# Shaping a nanobody against a TfoX C-terminal domain

The surface covered by this nanobody was a mostly helical patch on a TfoX C-terminal domain-containing protein. Nonpolar side chains from one helix and from the end of the chain lay together there, bordered by charged residues.

Target sequence: MSTLSDLPNIGNVLAKLLVDAGVDTPEALRKMGSKEAFIRLKMRDDTCCLHKLYALQGAVEGIRYTYLSKEMNQELKDFFNAL

Starting nanobody: EVQLVESGGGLVQPGGSLRLSCAASGFPFIYLTQYWVRQAPGKGLEWVSEIQFFDDSTKYADSVEGRFTISRDNAKNTLYLQMNSLRPEDTAVYYCAKGKVRLYSGLDRIASRGQGTLVTVSS

The two are predicted to dock like this:
């Protein structure tokens, strides 16, 4: 059984925050997607920044967030700024 | 830009029904809690109902519980309020509202609202 901290970009601290927000497995995170998972985190802590959203999307895609496409980065930035 | 456009208001007799709609754009509608609030003539803003983004759970003010139903169509970015068994005290301008992400209490949860639609309940 893999854990959230086995995913790219997700260390032990972020993994715990995700579990506390109701996202407790890699499968749950992938099904839920980065945007919903991010909202769950930000509801609990308004200091959650855009880089955390990038980290979550990278985890969903199975890559480091620095390899996200320019199109995906812009999409996530637009989402974040419209909150 | 955030746009919230309410419609469906009008004049209705006590005991009647109306369905309000709210067309939303310019923000990620499905990821935010949506609200109905109202303002009766000469009174302050009153929270009426909310629907949570993550599970579609609903809450209502005591004065409307059992008579009003909030719902939404995420494919159409549209929020609804079904109002049944209307009473004269339901007369108000009704606004749909976009919530803030961080959980707050009361009306502090409201980030934006539309221009409103008037509901008049009178014989």
């Amino acid at each position: 059984m893999s854990t959230l901290s086995d995913l790219p970009n997700i260390g032990n601290v972020l993994a715990k925050l995700l579990v506390d927000a109701g996202v407790d497995t890699p499968e749950a995170l992938r099904k839920m997607g980065s945007k919903e998972a991010f909202i769950r985190l930000k509801m609990r802590d308004d200091t959650c920044c855009l880089h955390k959203l990038y980290a979550l999307q990278g985890a969903v895609e199975g890559i480091r967030y620095t390899y996200l496409s320019k199109e995906m980065n812009q999409e996530l930035k637009d989402f974040f700024n419209a909150l | 830009e955030v746009q919230l456009v309410e419609s469906g208001g009008g004049l209705v007799q006590p005991g009647g029904s109306l369905r309000l709609s709210c067309a939303a754009s310019g923000f990620p509608f499905i990821y935010l809690t949506q609200y109905w609030v109202r303002q009766a003539p000469g009174k302050g803003l009153e929270w009426v109902s909310e629907i949570q983004f993550f599970d579609d759970s609903t809450k209502y003010a005591d004065s409307v519980e059992g008579r009003f139903t909030i719902s939404r169509d995420n494919a159409k970015n549209t929020l609804y309020l079904q109002m049944n068994s209307l009473r004269p005290e339901d007369t108000a301008v009704y606004y749909c509202a976009k919530g803030k992400v961080r959980l707050y209490s009361g009306l502090d949860r409201i980030a934006s609202r539309g221009q409103g639609t008037l509901v008049t309940v009178s014989s």

All structures and binding outcomes here were predicted by computation, and none was measured. Residues are numbered sequentially along each chain, without an antibody numbering scheme.

In the starting model, the binder's CDR1 placed P28 against target F79 and A82, and Y31 against target K35, E36, I39 and F79. In CDR2, F53 met target I39 and M43, and F54 also touched M43. CDR3 set V101 among target I39, K42, M43 and L83, with R102 against target D46 and L103 against M43. Binder K98 formed a hydrogen bond to the backbone of target L83. Each candidate was made from, and compared with, the best design so far, called the incumbent.

## 1. V101Y

With V101Y in CDR3, predicted binding was far weaker. Valine had nestled among target I39, K42, M43 and L83, whereas the tyrosine variant could not be placed reliably. A long aromatic side chain probably needed more room than this site offered.

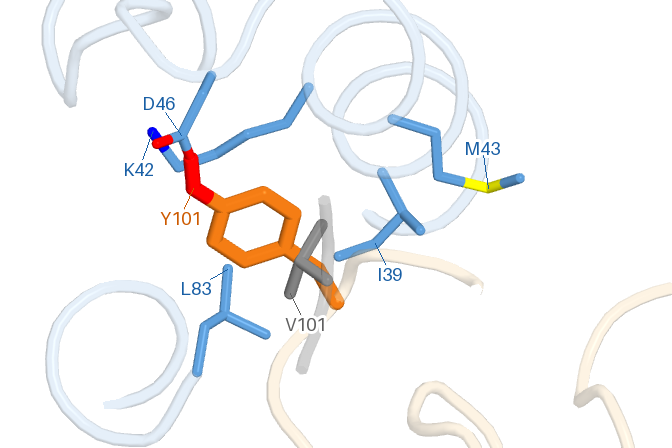
V101Y is shown with the old side chain in gray, the new one in orange, and target I39, K42, M43, D46 and L83 in blue. Here and below, any dashes link polar atoms that lie close in one sampled model; the text counts only contacts that most of the models share.

## 2. G26L

The CDR1 substitution G26L was predicted to be strongly deleterious. Glycine had only grazed target A82, and the leucine variant had no dependable binding geometry. So slight a contact did not explain the loss, although the loop may have relied on glycine's backbone freedom.

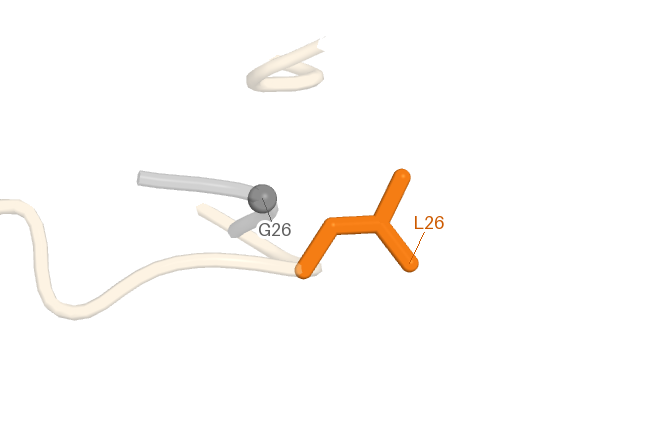
G26L is overlaid on the earlier design's pose, with no target residue near enough to draw.

## 3. L103V

L103V in CDR3 was predicted to be neutral, and the incumbent stayed. Leucine had rested against target M43, which the shorter valine only brushed. The leucine side chain's extra reach therefore seemed to contribute little.

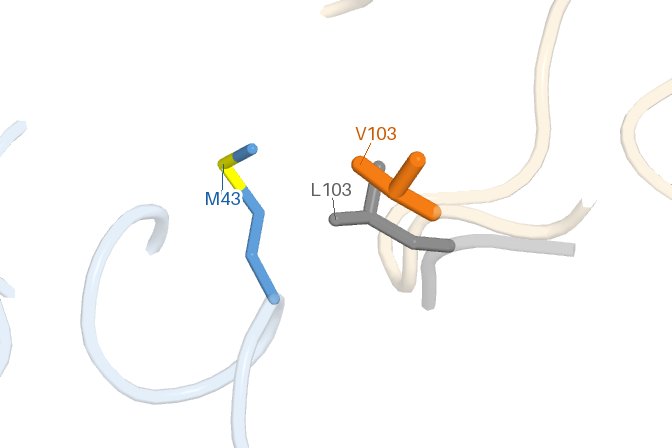
L103V is shown beside target M43.

## 4. R102W

The candidate carrying R102W in CDR3 was predicted to bind much worse. Arginine had lain against D46 in a target loop, and with tryptophan the model settled on no convincing complex. A flexible, positive side chain plausibly suited that acidic neighbor better than a rigid, neutral ring system.

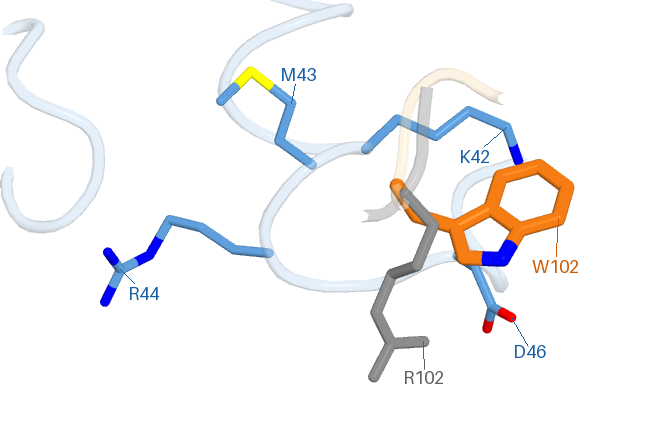
R102W is shown with target K42, M43, R44 and D46.

## 5. V101M

V101M made the modelled interaction much weaker. Valine's fit against target I39, K42, M43 and L83 gave way to an uncertain arrangement. Methionine is also nonpolar, which suggested that this CDR3 position needed a compact shape as well as hydrophobicity.

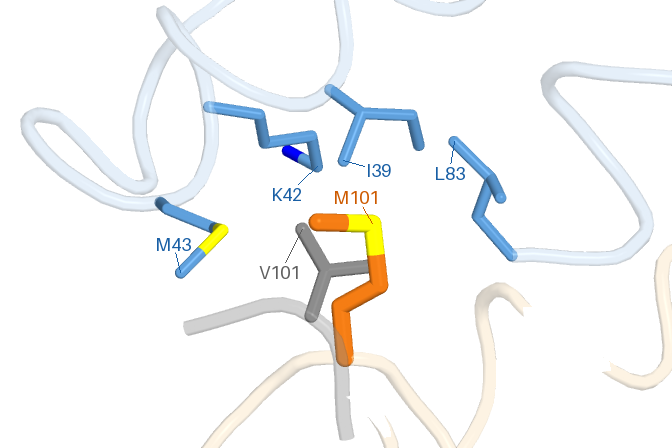
V101M is shown among target I39, K42, M43 and L83.

## 6. P28V

Predicted binding was much weaker after P28V in CDR1. Proline had sat against target F79 and A82, but the valine variant's contacts could not be assigned with confidence. Proline both packs well on aromatic rings and restrains the backbone, and either role may have mattered.

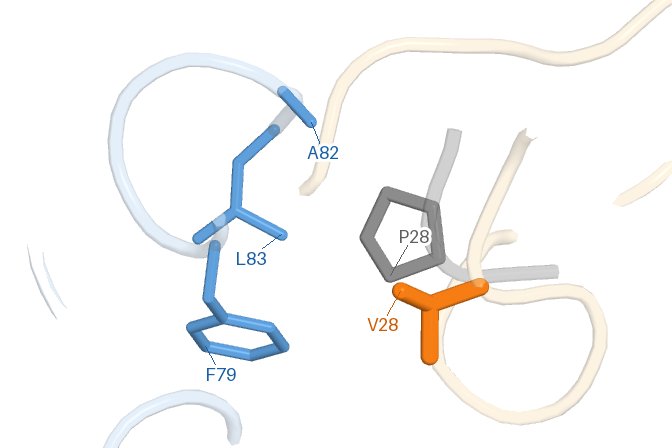
P28V is shown with target F79, A82 and L83.

## 7. P28L

P28L was predicted to be highly deleterious, leaving the starting design as the incumbent. No trustworthy interface replaced proline's contacts with target F79 and A82. Since neither valine nor leucine could stand in, the proline ring itself appeared important.

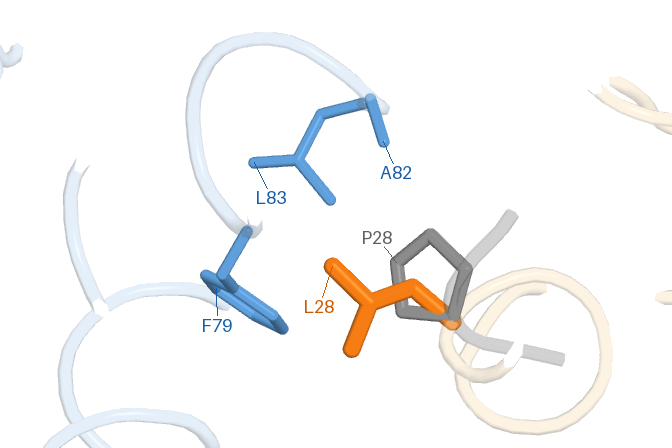
P28L is superimposed on the earlier design's pose near target F79, A82 and L83.

## 8. F53P

With F53P in CDR2, the nanobody was predicted to bind far more tightly, and this candidate became the incumbent. Phenylalanine had touched target I39 and M43, yet proline made no persistent contact. Meanwhile, neighboring binder F54 left target M43 and gained contact with I39.

Proline may have reshaped the loop, or removing a bulky ring may have let F54 sit more favorably. The case showed why a residue's neighbors deserve inspection whenever its own contacts change.

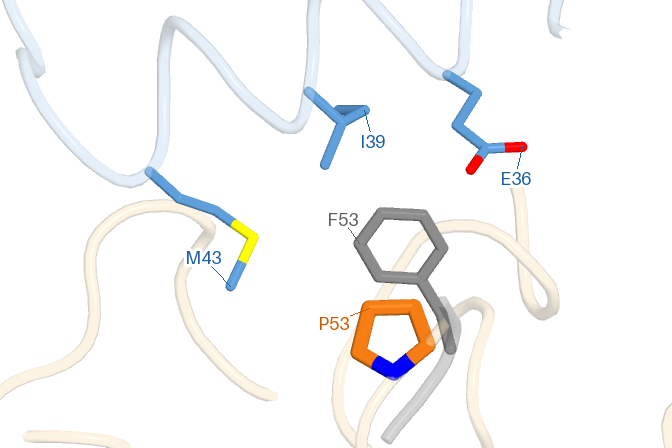
F53P is shown with target E36, I39 and M43.

## 9. F27I

Adding F27I to the new incumbent made predicted binding far weaker. This CDR1 phenylalanine had only skimmed target A82, but the isoleucine variant lacked a well-defined bound position. Direct contact offered little explanation, though the ring may have supported the loop carrying binder P28 and Y31.

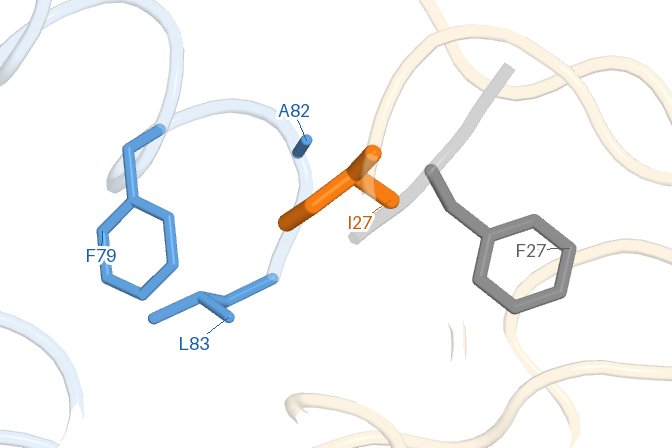
F27I is shown near target F79, A82 and L83.

## 10. V101L

The V101L candidate was predicted to bind more weakly. Leucine kept valine's contacts with target I39, K42 and L83 but lost M43, and the hydrogen bond from binder K98 to the target L83 backbone also disappeared. One extra carbon was apparently enough to disturb the seating of CDR3.

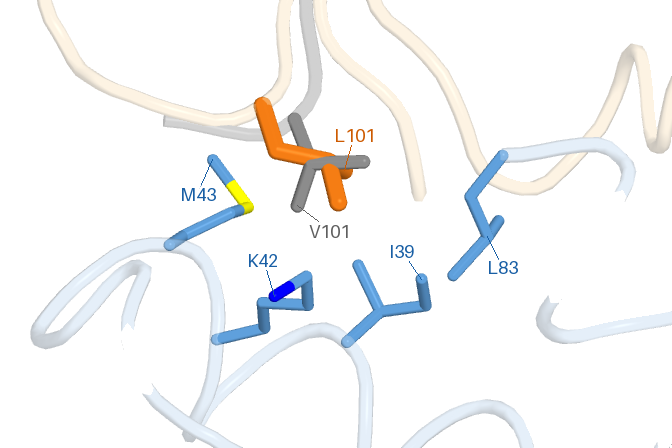
V101L is shown among target I39, K42, M43 and L83.

## 11. Y31N

The modelled interaction became far weaker with Y31N in CDR1. Tyrosine had spanned target K35, E36, I39 and F79, linking two helical parts of the patch, while the asparagine variant yielded no credible complex. A short amide probably could not cover the same surface.

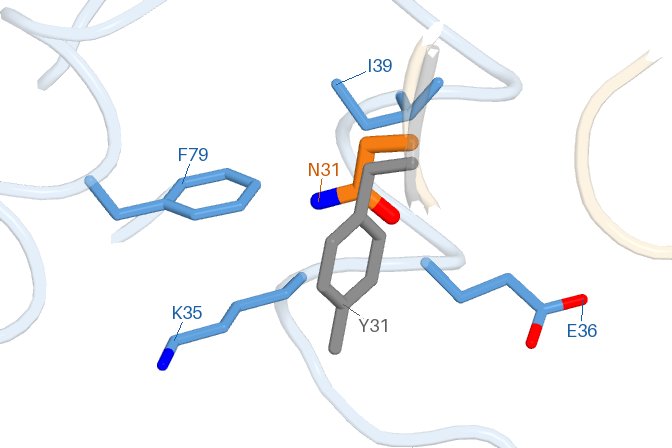
Y31N is laid over the earlier design's pose with target K35, E36, I39 and F79.

## 12. F54Q

F54Q in CDR2 was predicted to be severely deleterious. In the incumbent, phenylalanine lay against target E36 and I39, and with glutamine the binder's placement became uncertain. A flexible polar group was presumably a poor replacement for a flat, nonpolar face against isoleucine.

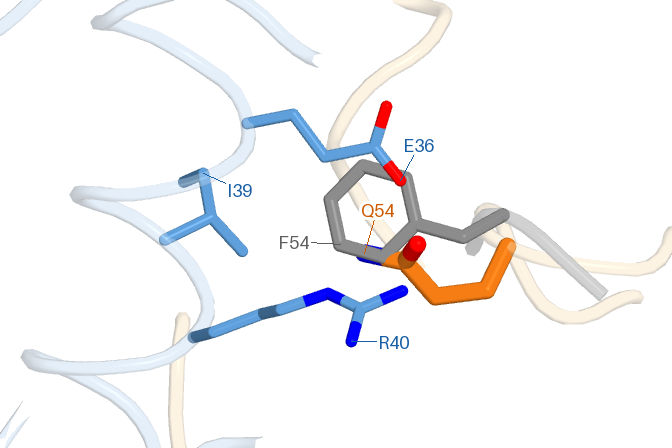
F54Q is shown with target E36, I39 and R40.

## 13. Y31T

The nanobody bearing Y31T was predicted to bind far worse. Tyrosine's contacts with target K35, E36, I39 and F79 had no reliable counterpart in the variant. Threonine retained a hydroxyl group but lacked the ring and its reach, which pointed again to the value of a broad side chain.

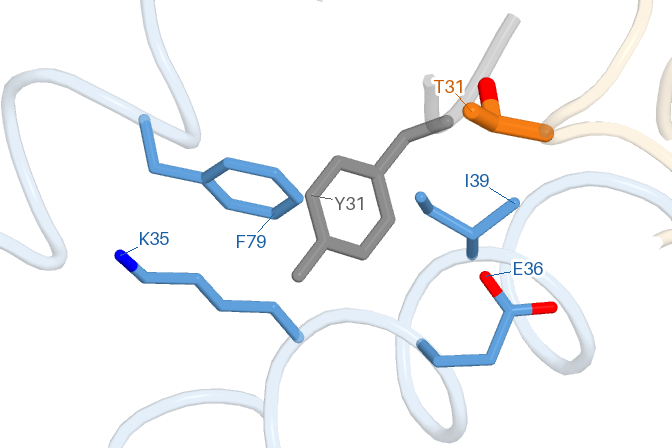
Y31T is shown facing target K35, E36, I39 and F79.

## 14. Y31E

Y31E left predicted binding much weaker, and no clear binding mode emerged. Glutamate might in principle have paired with target K35, but tyrosine's site also included acidic E36 and nonpolar I39 and F79. Loss of the aromatic ring was the simplest inference that also covered asparagine and threonine.

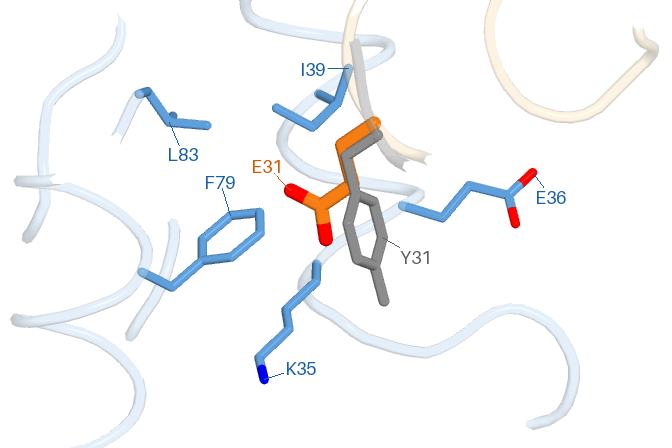
Y31E is overlaid on the earlier design's pose with target K35, E36, I39, F79 and L83.

## 15. R109G

R109G in CDR3 was predicted to be beneficial and was carried forward alongside F53P. Neither arginine nor glycine made lasting contact with the target, but binder P53 now rested against target M43. The effect was probably indirect, perhaps through a change in loop conformation, and the contacts did not reveal how it arose.

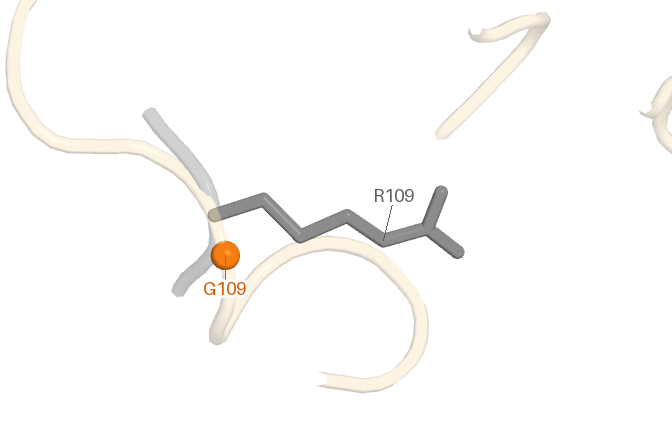
R109G is shown with no target residue close enough to appear.

## 16. V101W

Against the updated incumbent, V101W was predicted to bind much more weakly. Tryptophan still touched target K42 and L83 and reached D46, but it gave up valine's contacts with I39 and M43. The large ring seemed unable to fit the nonpolar site, consistent with the other enlargements at this position.

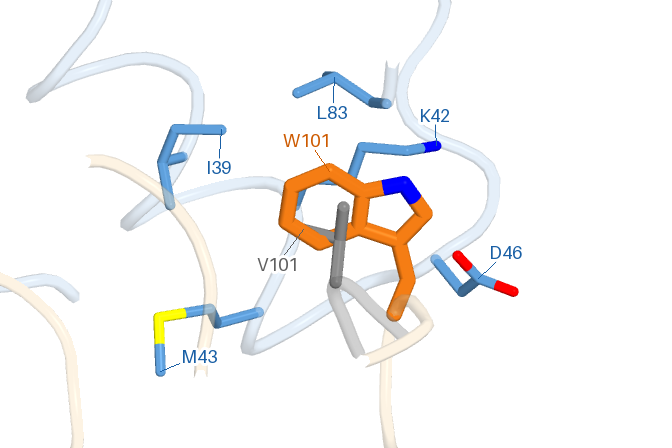
V101W is shown with target I39, K42, M43, D46 and L83.

## 17. F54T

F54T greatly weakened the modelled interaction, so the incumbent was retained. By this stage the CDR2 phenylalanine lay against target E36, I39 and R40, whereas the threonine variant could not be positioned with any certainty. As with glutamine, the likely cost was losing a ring that covered I39 and the carbon portions of its charged neighbors.

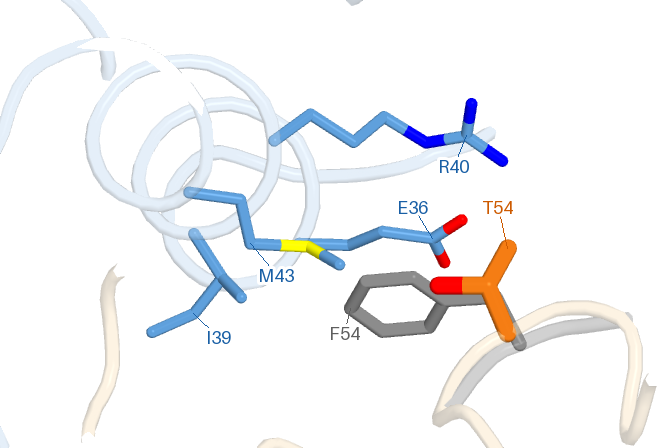
F54T is superimposed on the earlier design's pose with target E36, I39, R40 and M43.

## The final design

The best design overall carried F53P/R109G and was predicted to bind far more tightly than the start.

Final nanobody: EVQLVESGGGLVQPGGSLRLSCAASGFPFIYLTQYWVRQAPGKGLEWVSEIQPFDDSTKYADSVEGRFTISRDNAKNTLYLQMNSLRPEDTAVYYCAKGKVRLYSGLDGIASRGQGTLVTVSS

Its interface was modelled with confidence. Binder Y31, K98, V101 and R102 kept their original partners, while P28 reached target L83 as well as F79 and A82. In CDR2, P53 met target M43, and F54 covered target E36, I39 and R40. Binder L103 both rested on target M43 and shared a backbone-to-backbone hydrogen bond with it.

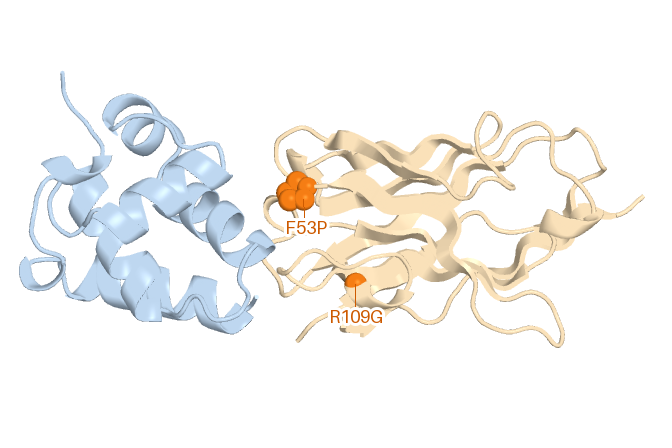
The final complex is shown with the target in pale blue, the binder in pale orange, and side chains that differ from the start as orange spheres.

## What this target wants from a binder

The predictions favored close, shape-matched coverage of target I39, M43, F79 and L83. On the binder, that meant proline at 28, broad aromatic side chains at 31 and 54, and compact valine at 101. They also favored keeping R102 beside target D46, and the best model preserved the hydrogen bond from K98 to the target's terminal backbone. Position 103 was more forgiving, accepting leucine or valine.

Positions with little direct contact mattered too, possibly by setting loop shape. The predictions preferred proline over phenylalanine at 53, glycine over arginine at 109, and retention of binder G26 and F27. They argued against enlarging V101, exchanging P28 for a branched side chain, putting tryptophan at 102, or replacing the rings of Y31 and F54 with smaller polar or charged groups.